The binder covers a patch of strands and loops, edged by a helix, on the PPOX class F420-dependent oxidoreductase of Nocardioides zeae. It is a nanobody, and numbering runs sequentially along each chain, not by an antibody scheme. All structures and changes in binding here are computed, not measured.

Target sequence: MAPTTPASPPVADEKYVVLTTFTKDGRPKPTPVWIVPFEGAAAVWTVRDSWKVKRVRASGRVQVQGSDVRGKRTHGPTYAGVGRLLDDETSARVAREVVRKYGLFGRLTVLGSRLRRGGAGTVGILLEVERAEG

Starting binder: QVQLQESGGGLVQAGGSLRLSCAASGSSASIGIMTWYRQAPGKQREWVATMMRSGRAFYASSVEGRFTLSRDNAKNTVYLQMNSLKPEDTAVYYCNLDRGSKEYWGQGTQVTVSS

Structure prediction before any mutation:
């Protein structure tokens, strides 16, 4: 009796995913990222001054798929939908979920980023996505 | 292949309403993810609203509470009901269908809101 429409998409439970954002002319730009379940959806935490964030700000179009750590091999269904940039307080809550999910490596990554960039140098992206089969 | 046709644009006074339609034609049985964007002269294209395959809808903060998405699956059409229109809503509105490996765009429909 597994549900057919989960509250958070199953891709949020993947250890690693490829997040695809798109250029203005529609070219896909895949990036390996960590992902967490977040508030009935999924979220990623990333460097604010990055092309993926600029693309999401310009267009909310995103795709996400489970992958190996480097994003070279993908598995499972592709999910597609809209990504939205989160405010600083909500982004901090996403960072806490990264620490919770990824343990020591999550803690080191978040701490290292805060030392290099400060707290305002990163941002959460909320992923409202569903399986993108047509 | 799929073609998208927007309709329902026009000139309306501030406070008025319009309903935009985005009709998908072709051999597709499912609509996929349908997104409305808008572009005012001299500005970058802006996300307005997205309807997921499930029927869940998400809105930009500038339009939330005023714009509503709905759809008619029998007609493969998504509607954008735009209420309480403001001059800053003036733009060409485009619909987009994202079906994973393929993306389709309509040609756009002009919405002009006069004060």
């Amino acid at each position: 009796m597994a549900p057919t429409t989960p509250a958070s998409p199953p891709v949020a439970d993947e250890k690693y995913v490829v997040l695809t954002t798109f250029t203005k002319d529609g070219r896909p730009k895949p990036t390996p990222v960590w992902i967490v379940p977040f508030e009935g959806a999924a979220a990623v935490w990333t460097v604010r001054d990055s092309w993926k964030v600029k693309r999401v700000r310009a267009s909310g179009r995103v795709q996400v798929q489970g992958s190996d750590v480097r994003g070279k091999r993908t598995h499972g269904p592709t999910y597609a939908g809209v990504g939205r940039l989160l405010d600083d307080e909500t982004s901090a809550r996403v960072a806490r979920e990264v620490v919770r999910k990824y343990g020591l490596f999550g803690r080191l990554t978040v701490l290292g980023s805060r030392l290099r960039r400060g707290g305002a140098g990163t941002v959460g992206i909320l992923l409202e996505v569903e399986r993108a089969e047509g | 292949q799929v073609q998208l046709q927007e309709s329902g644009g026009g000139l309306v006074q501030a406070g008025g309403s319009l309903r935009l339609s985005c009709a998908a034609s072709g051999s597709s049985a499912s609509i996929g993810i349908m997104t409305w964007y808008r572009q005012a002269p001299g500005k970058q294209r802006e996300w307005v609203a997205t309807m997921m395959r499930s029927g869940r809808a998400f809105y930009a903060s500038s339009v939330e509470g005023r714009f509503t998405l709905s759809r008619d699956n029998a007609k493969n059409t998504v509607y954008l009901q735009m209420n309480s229109l403001k001059p800053e809503d003036t733009a060409v509105y485009y619909c987009n269908l994202d079906r994973g490996s393929k993306e389709y765009w309509g040609q756009g429909t002009q919405v002009t809101v006069s004060s």

At the start, binder I33 in CDR1 and W47 in the framework rest on target A80, V82 and R84. CDR2 follows the target from E128 to E133, while D98 and E103 in CDR3 form salt bridges with target R61. Each mutant is made from, and compared with, the best design so far, called the template.

## Mutant 1

Is R53→F/D98→E/E103→T a gain-of-affinity combination?

Result: No, predicted affinity drops sharply. Binder R53 donates a hydrogen bond to the backbone of target R131, which phenylalanine cannot do, and threonine lacks the charge that E103 offers target R61. The mutant cannot be placed reliably on the target, so these are only possible causes.

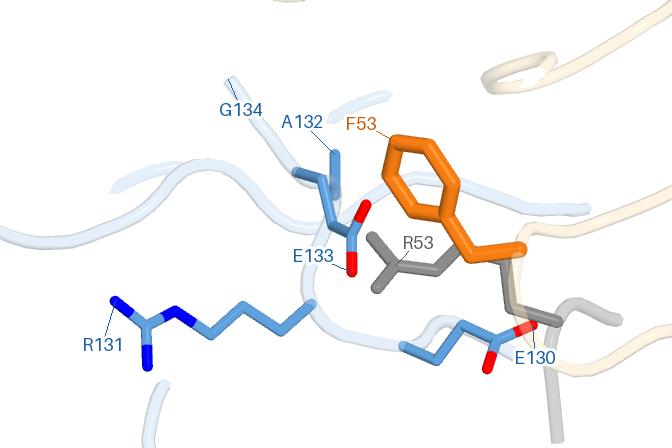
R53→F beside target E130 to G134, with the old side chain gray, the new one orange and target residues blue. Each close-up shows one of several predicted models, with close polar atoms joined by dashes; the text follows the consensus of the predictions, so the two can differ.

## Mutant 2

Does E103→W strengthen binding to the target?

Result: No, modelled binding stays about the same, and the template stands. Tryptophan gives up the salt bridge but lies against target F22, G26 and R61, so broader packing may make up for the lost charge.

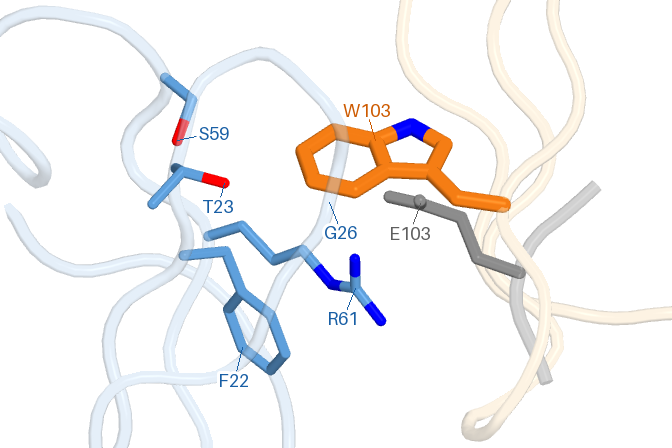
E103→W with target F22, G26 and R61.

## Mutant 3

Is a colleague right to think that M52→K/R99→M binds more poorly than the template?

Result: Yes, it is predicted to bind far more poorly. Binder M52 sits against target G81, V129 and E130, whereas binder R99 has no lasting contact. A charge may be unwelcome in methionine's place, but no dependable pose emerges to separate the two effects.

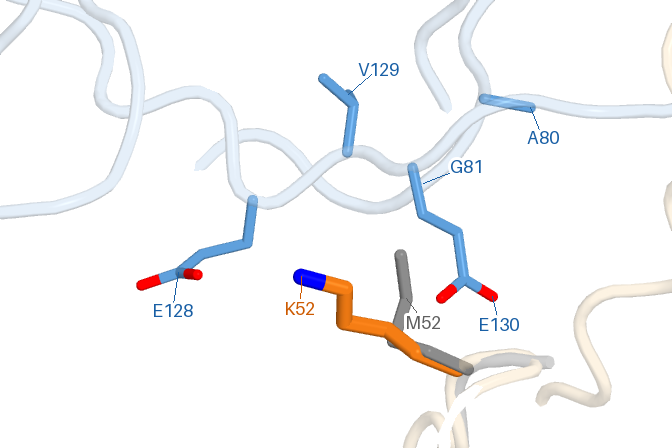
M52→K with target G81, V129 and E130.

## Mutant 4

Suppose R53→K/G100→N were present. Would the nanobody become a poorer binder?

Result: Yes, a poorer one by prediction. Lysine may fail to reproduce arginine's hold on target R131 and E133, and asparagine alters a CDR3 position that grazes target R61 and Q63. The mutant's placement is too uncertain to confirm either effect.

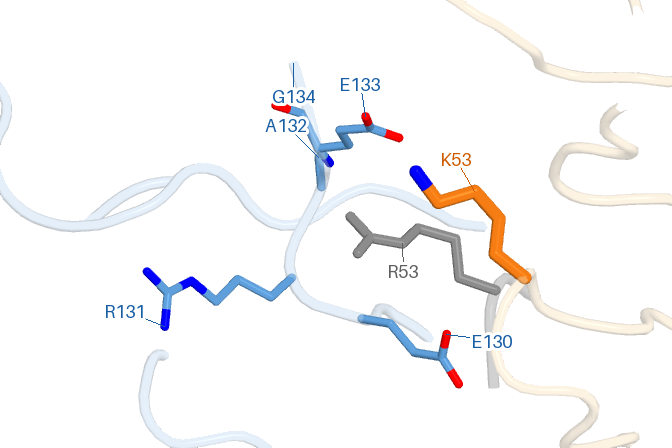
R53→K near target R131 and E133.

## Mutant 5

Does S30→Q/I33→M/D98→Q bring a gain in affinity?

Result: No, it reduces computed affinity, and its pose is unresolved. Binder S30 has no stable partner, I33 touches target A80, and D98 pairs with target R61. Losing that salt bridge is a plausible cause, though the CDR1 substitutions may contribute.

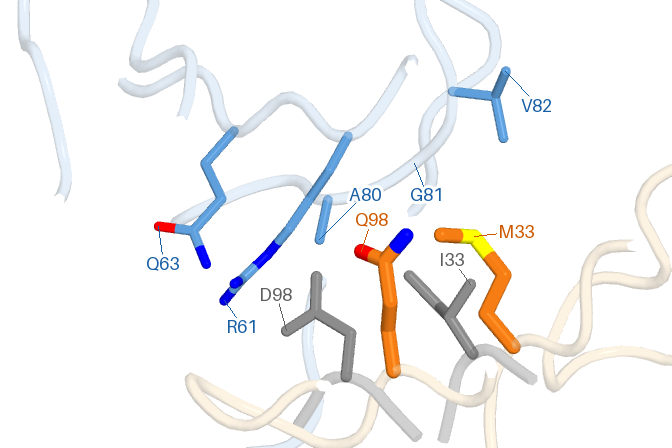
D98→Q and I33→M with target R61, Q63 and A80.

## Mutant 6

Does S30→Y make binding stronger?

Result: No, expected binding is much the same, so serine stays. Neither side chain at this CDR1 position keeps in touch with the target.

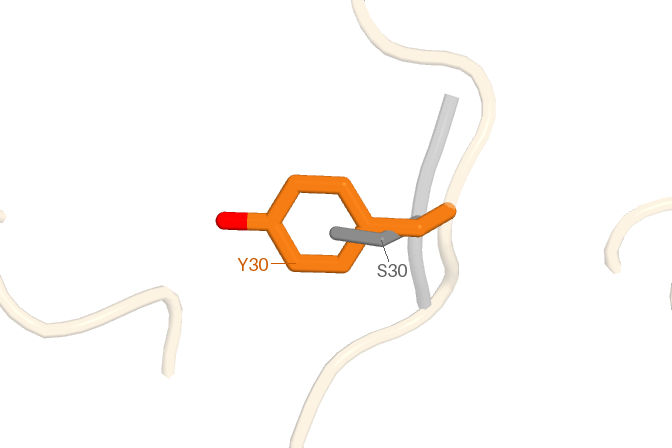
S30→Y, with the old binder laid onto the new pose and no target residue near enough to draw.

## Mutant 7

Is it true that M52→L/K102→S binds more poorly than the template?

Result: No, it is predicted to bind more strongly and becomes the template. Leucine in CDR2 keeps only the contact with target E130, and framework Y37 gains a hydrogen bond to the backbone of target G60. Binder S102 brushes target R61, where lysine had no steady contact. Removing a positive charge near that arginine may help, but neither substitution is tested alone.

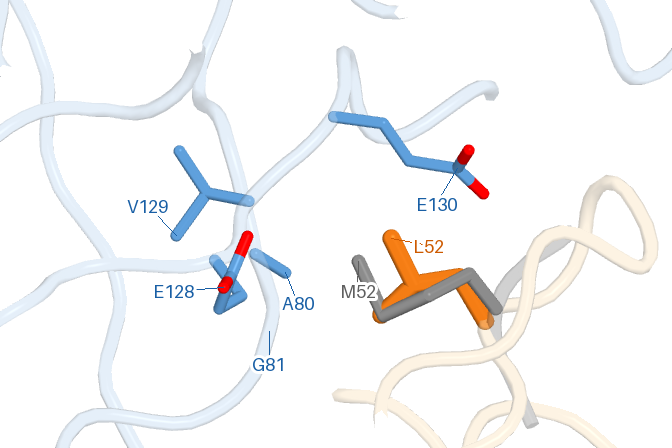
M52→L with target G81, V129 and E130.

## Mutant 8

With R53→W in place, would this be a poorer binder?

Result: Yes, poorer in the model. Tryptophan keeps the template's backbone hydrogen bond to target E130 and adds packing against target A80 and A132, while binder Y37 switches from target G60 to S59. These contacts do not clearly explain the loss.

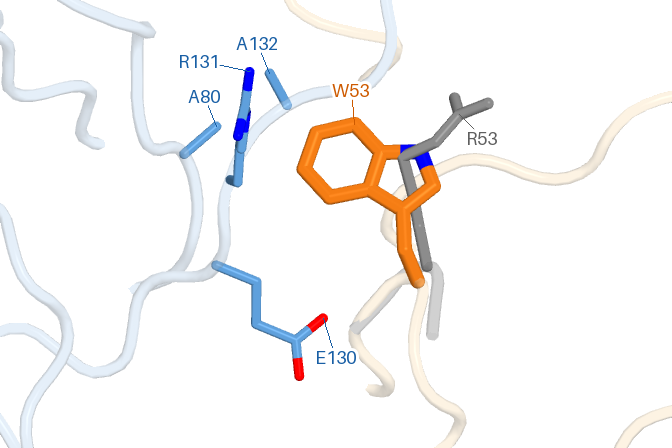
R53→W with target A80, E130 and A132.

## Mutant 9

Is E103→D a gain-of-affinity substitution?

Result: Yes, predicted affinity improves, and D103 is carried forward. In this template, glutamate leans on target R61 and hydrogen-bonds to target S59, but no longer makes a salt bridge. Aspartate restores the bridge to R61, suggesting that its shorter side chain positions the charge better.

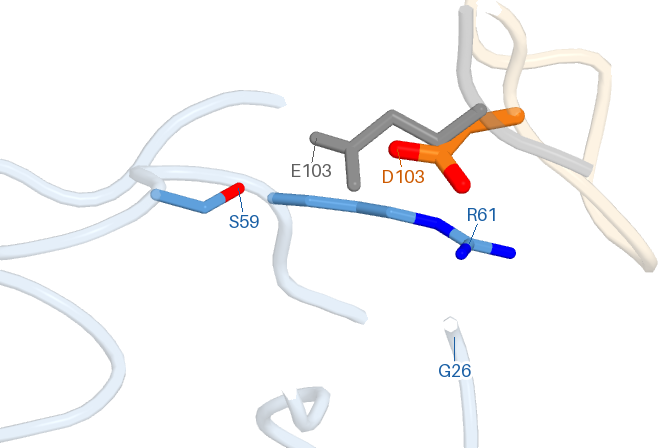
E103→D with target G26, S59 and R61.

## Mutant 10

Does L52→D/G100→Y/S102→R strengthen binding?

Result: No, computed binding gets much weaker, with no trustworthy pose. Judging from the template, aspartate would face target E130 and arginine would approach target R61, so like charges may repel at both spots. Tyrosine could also disturb the backbone hydrogen bonds from binder G100 to target R61 and Q63.

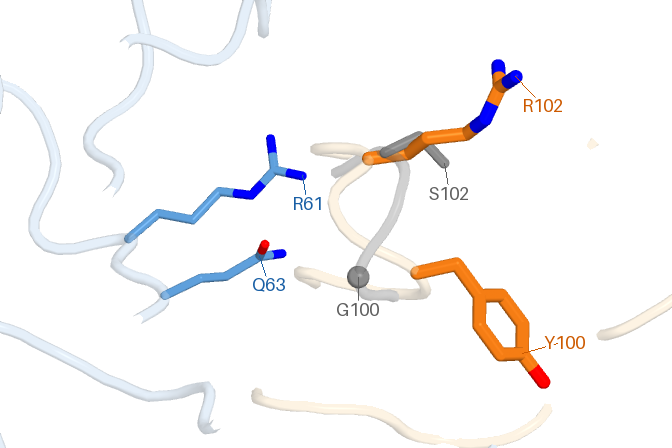
G100→Y and S102→R laid onto the earlier design's pose, near target R61 and Q63.

## Mutant 11

A colleague thinks G32→N/F58→H/G100→L binds more poorly than the template. Is that so?

Result: No, modelled binding is stronger, and all three substitutions join the template. Binder N32 stays out of steady contact, and H58 rests on target E128 as phenylalanine did. L100 preserves the backbone bonds to target R61 and Q63 and also reaches target A132. That added packing is a possible explanation, but it is not isolated.

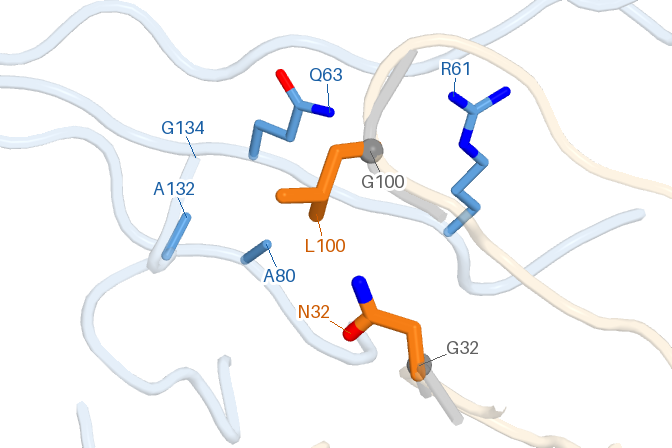
G100→L and G32→N with target R61, Q63, A80 and A132.

## Mutant 12

Suppose T50→V were present. Would binding suffer?

Result: Yes, predicted binding suffers badly. Both CDR2 side chains lie against target V82, so the contacts leave this unexplained. Valine has nearly threonine's shape, which hints that the hydroxyl matters.

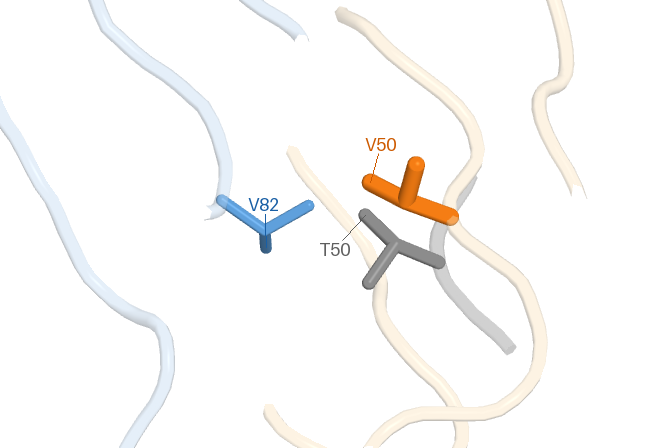
T50→V beside target V82.

## Mutant 13

Does S101→Y raise affinity?

Result: No, computed affinity is essentially unchanged, and the template keeps serine. Either residue only skims target R61, so the ring seems to find little to grip.

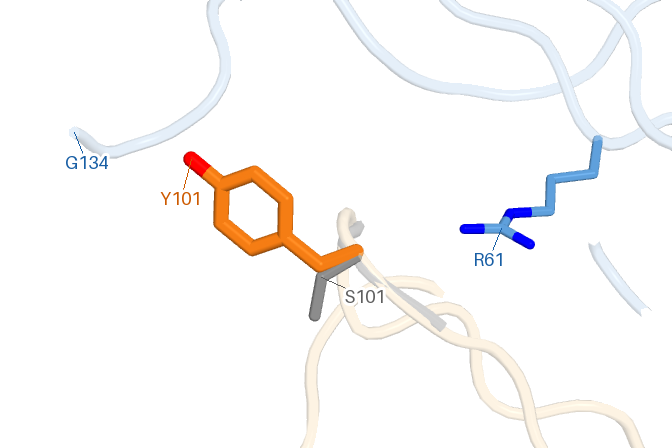
S101→Y near target R61 and G134.

## Mutant 14

Does Y59→I/D98→A/L100→P tighten the nanobody's hold?

Result: No, binding is expected to be far weaker, and no reliable pose is found. Binder Y59 has no regular target contact. Alanine cannot pair with target R61, and proline lacks a backbone NH, which may disrupt the bonds from position 100 to target R61 and Q63.

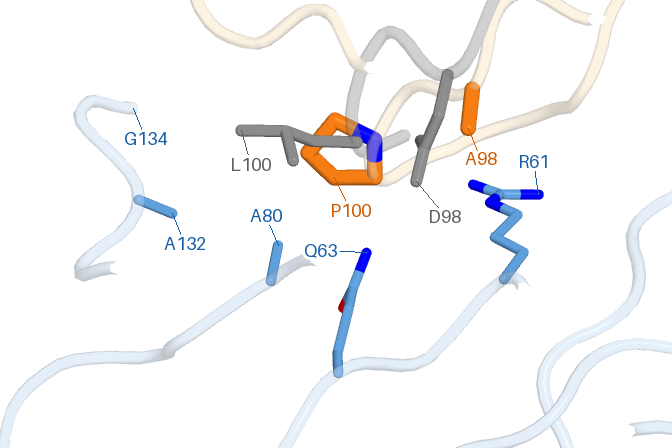
L100→P and D98→A laid onto the earlier design's pose, with target R61, Q63 and A132.

## Mutant 15

Would you agree with a colleague that S54→I/S102→D binds more poorly than the template?

Result: Yes, the prediction is far poorer. Isoleucine keeps the backbone bond to target E130 but replaces serine's side-chain hydrogen bond with packing. Binder position 102 still hardly meets target R61. Framework Y37 and R45 also lose their bonds to the backbone of target G60 and A58, so the cost may be spread across the interface.

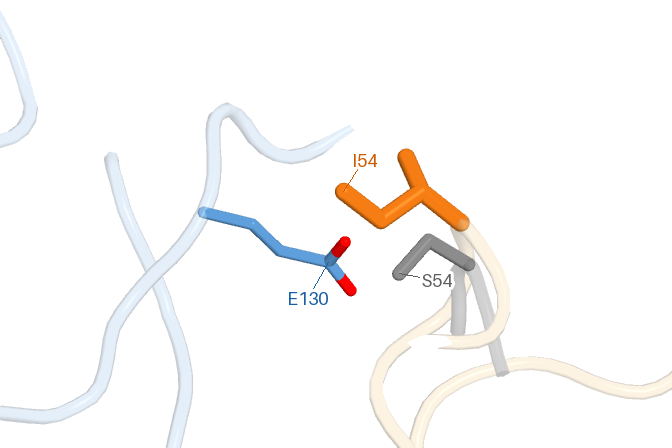
S54→I beside target E130.

## Mutant 16

If it carried D98→E/S101→Q, would the nanobody be a poorer binder?

Result: Yes, much poorer as modelled. Binder E98 retains the salt bridge to target R61, and Q101 remains marginal. However, binder L100 loses its backbone bond to R61 while gaining contact with target T78, binder R45 releases target A58, and binder Y37 moves from target G60 to S59. The longer acid may push the interface out of register.

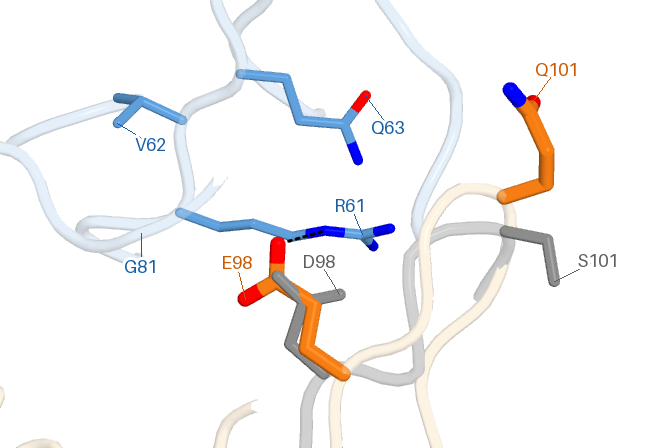
D98→E and S101→Q with target R61 and Q63.

## Mutant 17

Is D98→T a gain-of-affinity substitution?

Result: No, it greatly reduces predicted affinity. Threonine still touches target R61 but forms no salt bridge, and new hydrogen bonds from binder R53 to target E130 and R131 do not compensate. This single substitution points to the importance of the charge.

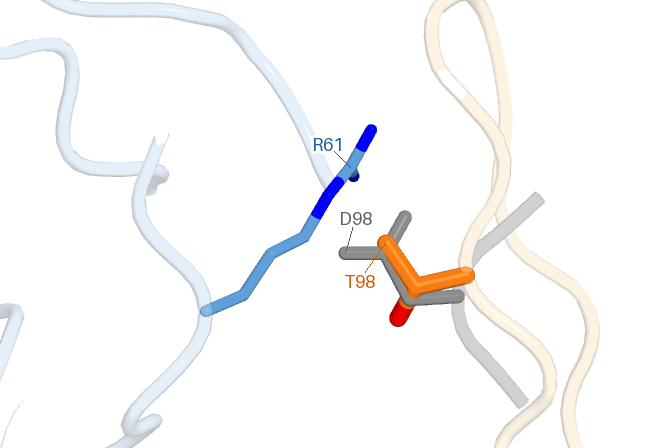
D98→T beside target R61.

## Mutant 18

Does D103→T strengthen binding?

Result: No, computed binding gets weaker. Again, contact with target R61 survives while the salt bridge goes. The smaller penalty suggests that binder D103 matters less than D98.

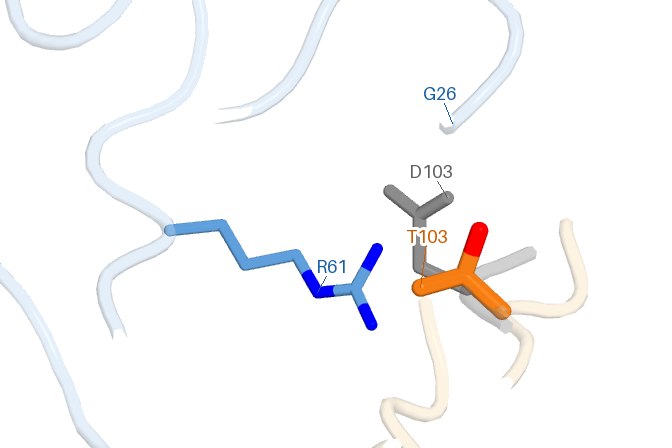
D103→T with target G26 and R61.

## What the target wants

The best design is mutant 11, which carries G32→N/M52→L/F58→H/G100→L/K102→S/E103→D relative to the start. It is predicted to bind far better than the starting nanobody, and its interface is modelled with confidence.

Final binder: QVQLQESGGGLVQAGGSLRLSCAASGSSASINIMTWYRQAPGKQREWVATMLRSGRAHYASSVEGRFTLSRDNAKNTVYLQMNSLKPEDTAVYYCNLDRLSSDYWGQGTQVTVSS

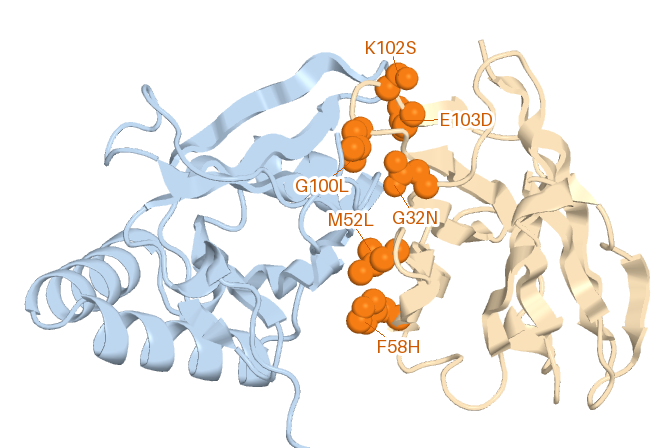
The final complex, with the target pale blue, the binder pale orange and side chains that differ from the start as orange spheres.

The predictions favor two short acids, binder D98 and D103, paired with target R61. Between them, binder L100 offers backbone hydrogen bonds to target R61 and Q63 and a nonpolar side chain to target A132. In CDR2, they favor threonine at 50 against target V82, leucine at 52 and a hydrogen-bonding serine at 54 against target E130, and arginine at 53 beside target E133. The evidence for 52, 54 and 100 comes only from combined substitutions. Binder I33 and H58 add packing, and framework Y37, R45 and W47, which are never varied, complete the interface.

Binder positions 30 and 101 accept tyrosine without predicted benefit. The predictions argue against neutralizing D98, threonine at 103, valine at 50 and tryptophan at 53. More tentatively, they also discourage a longer acid at 98, a charge at 52, isoleucine at 54 and proline at 100.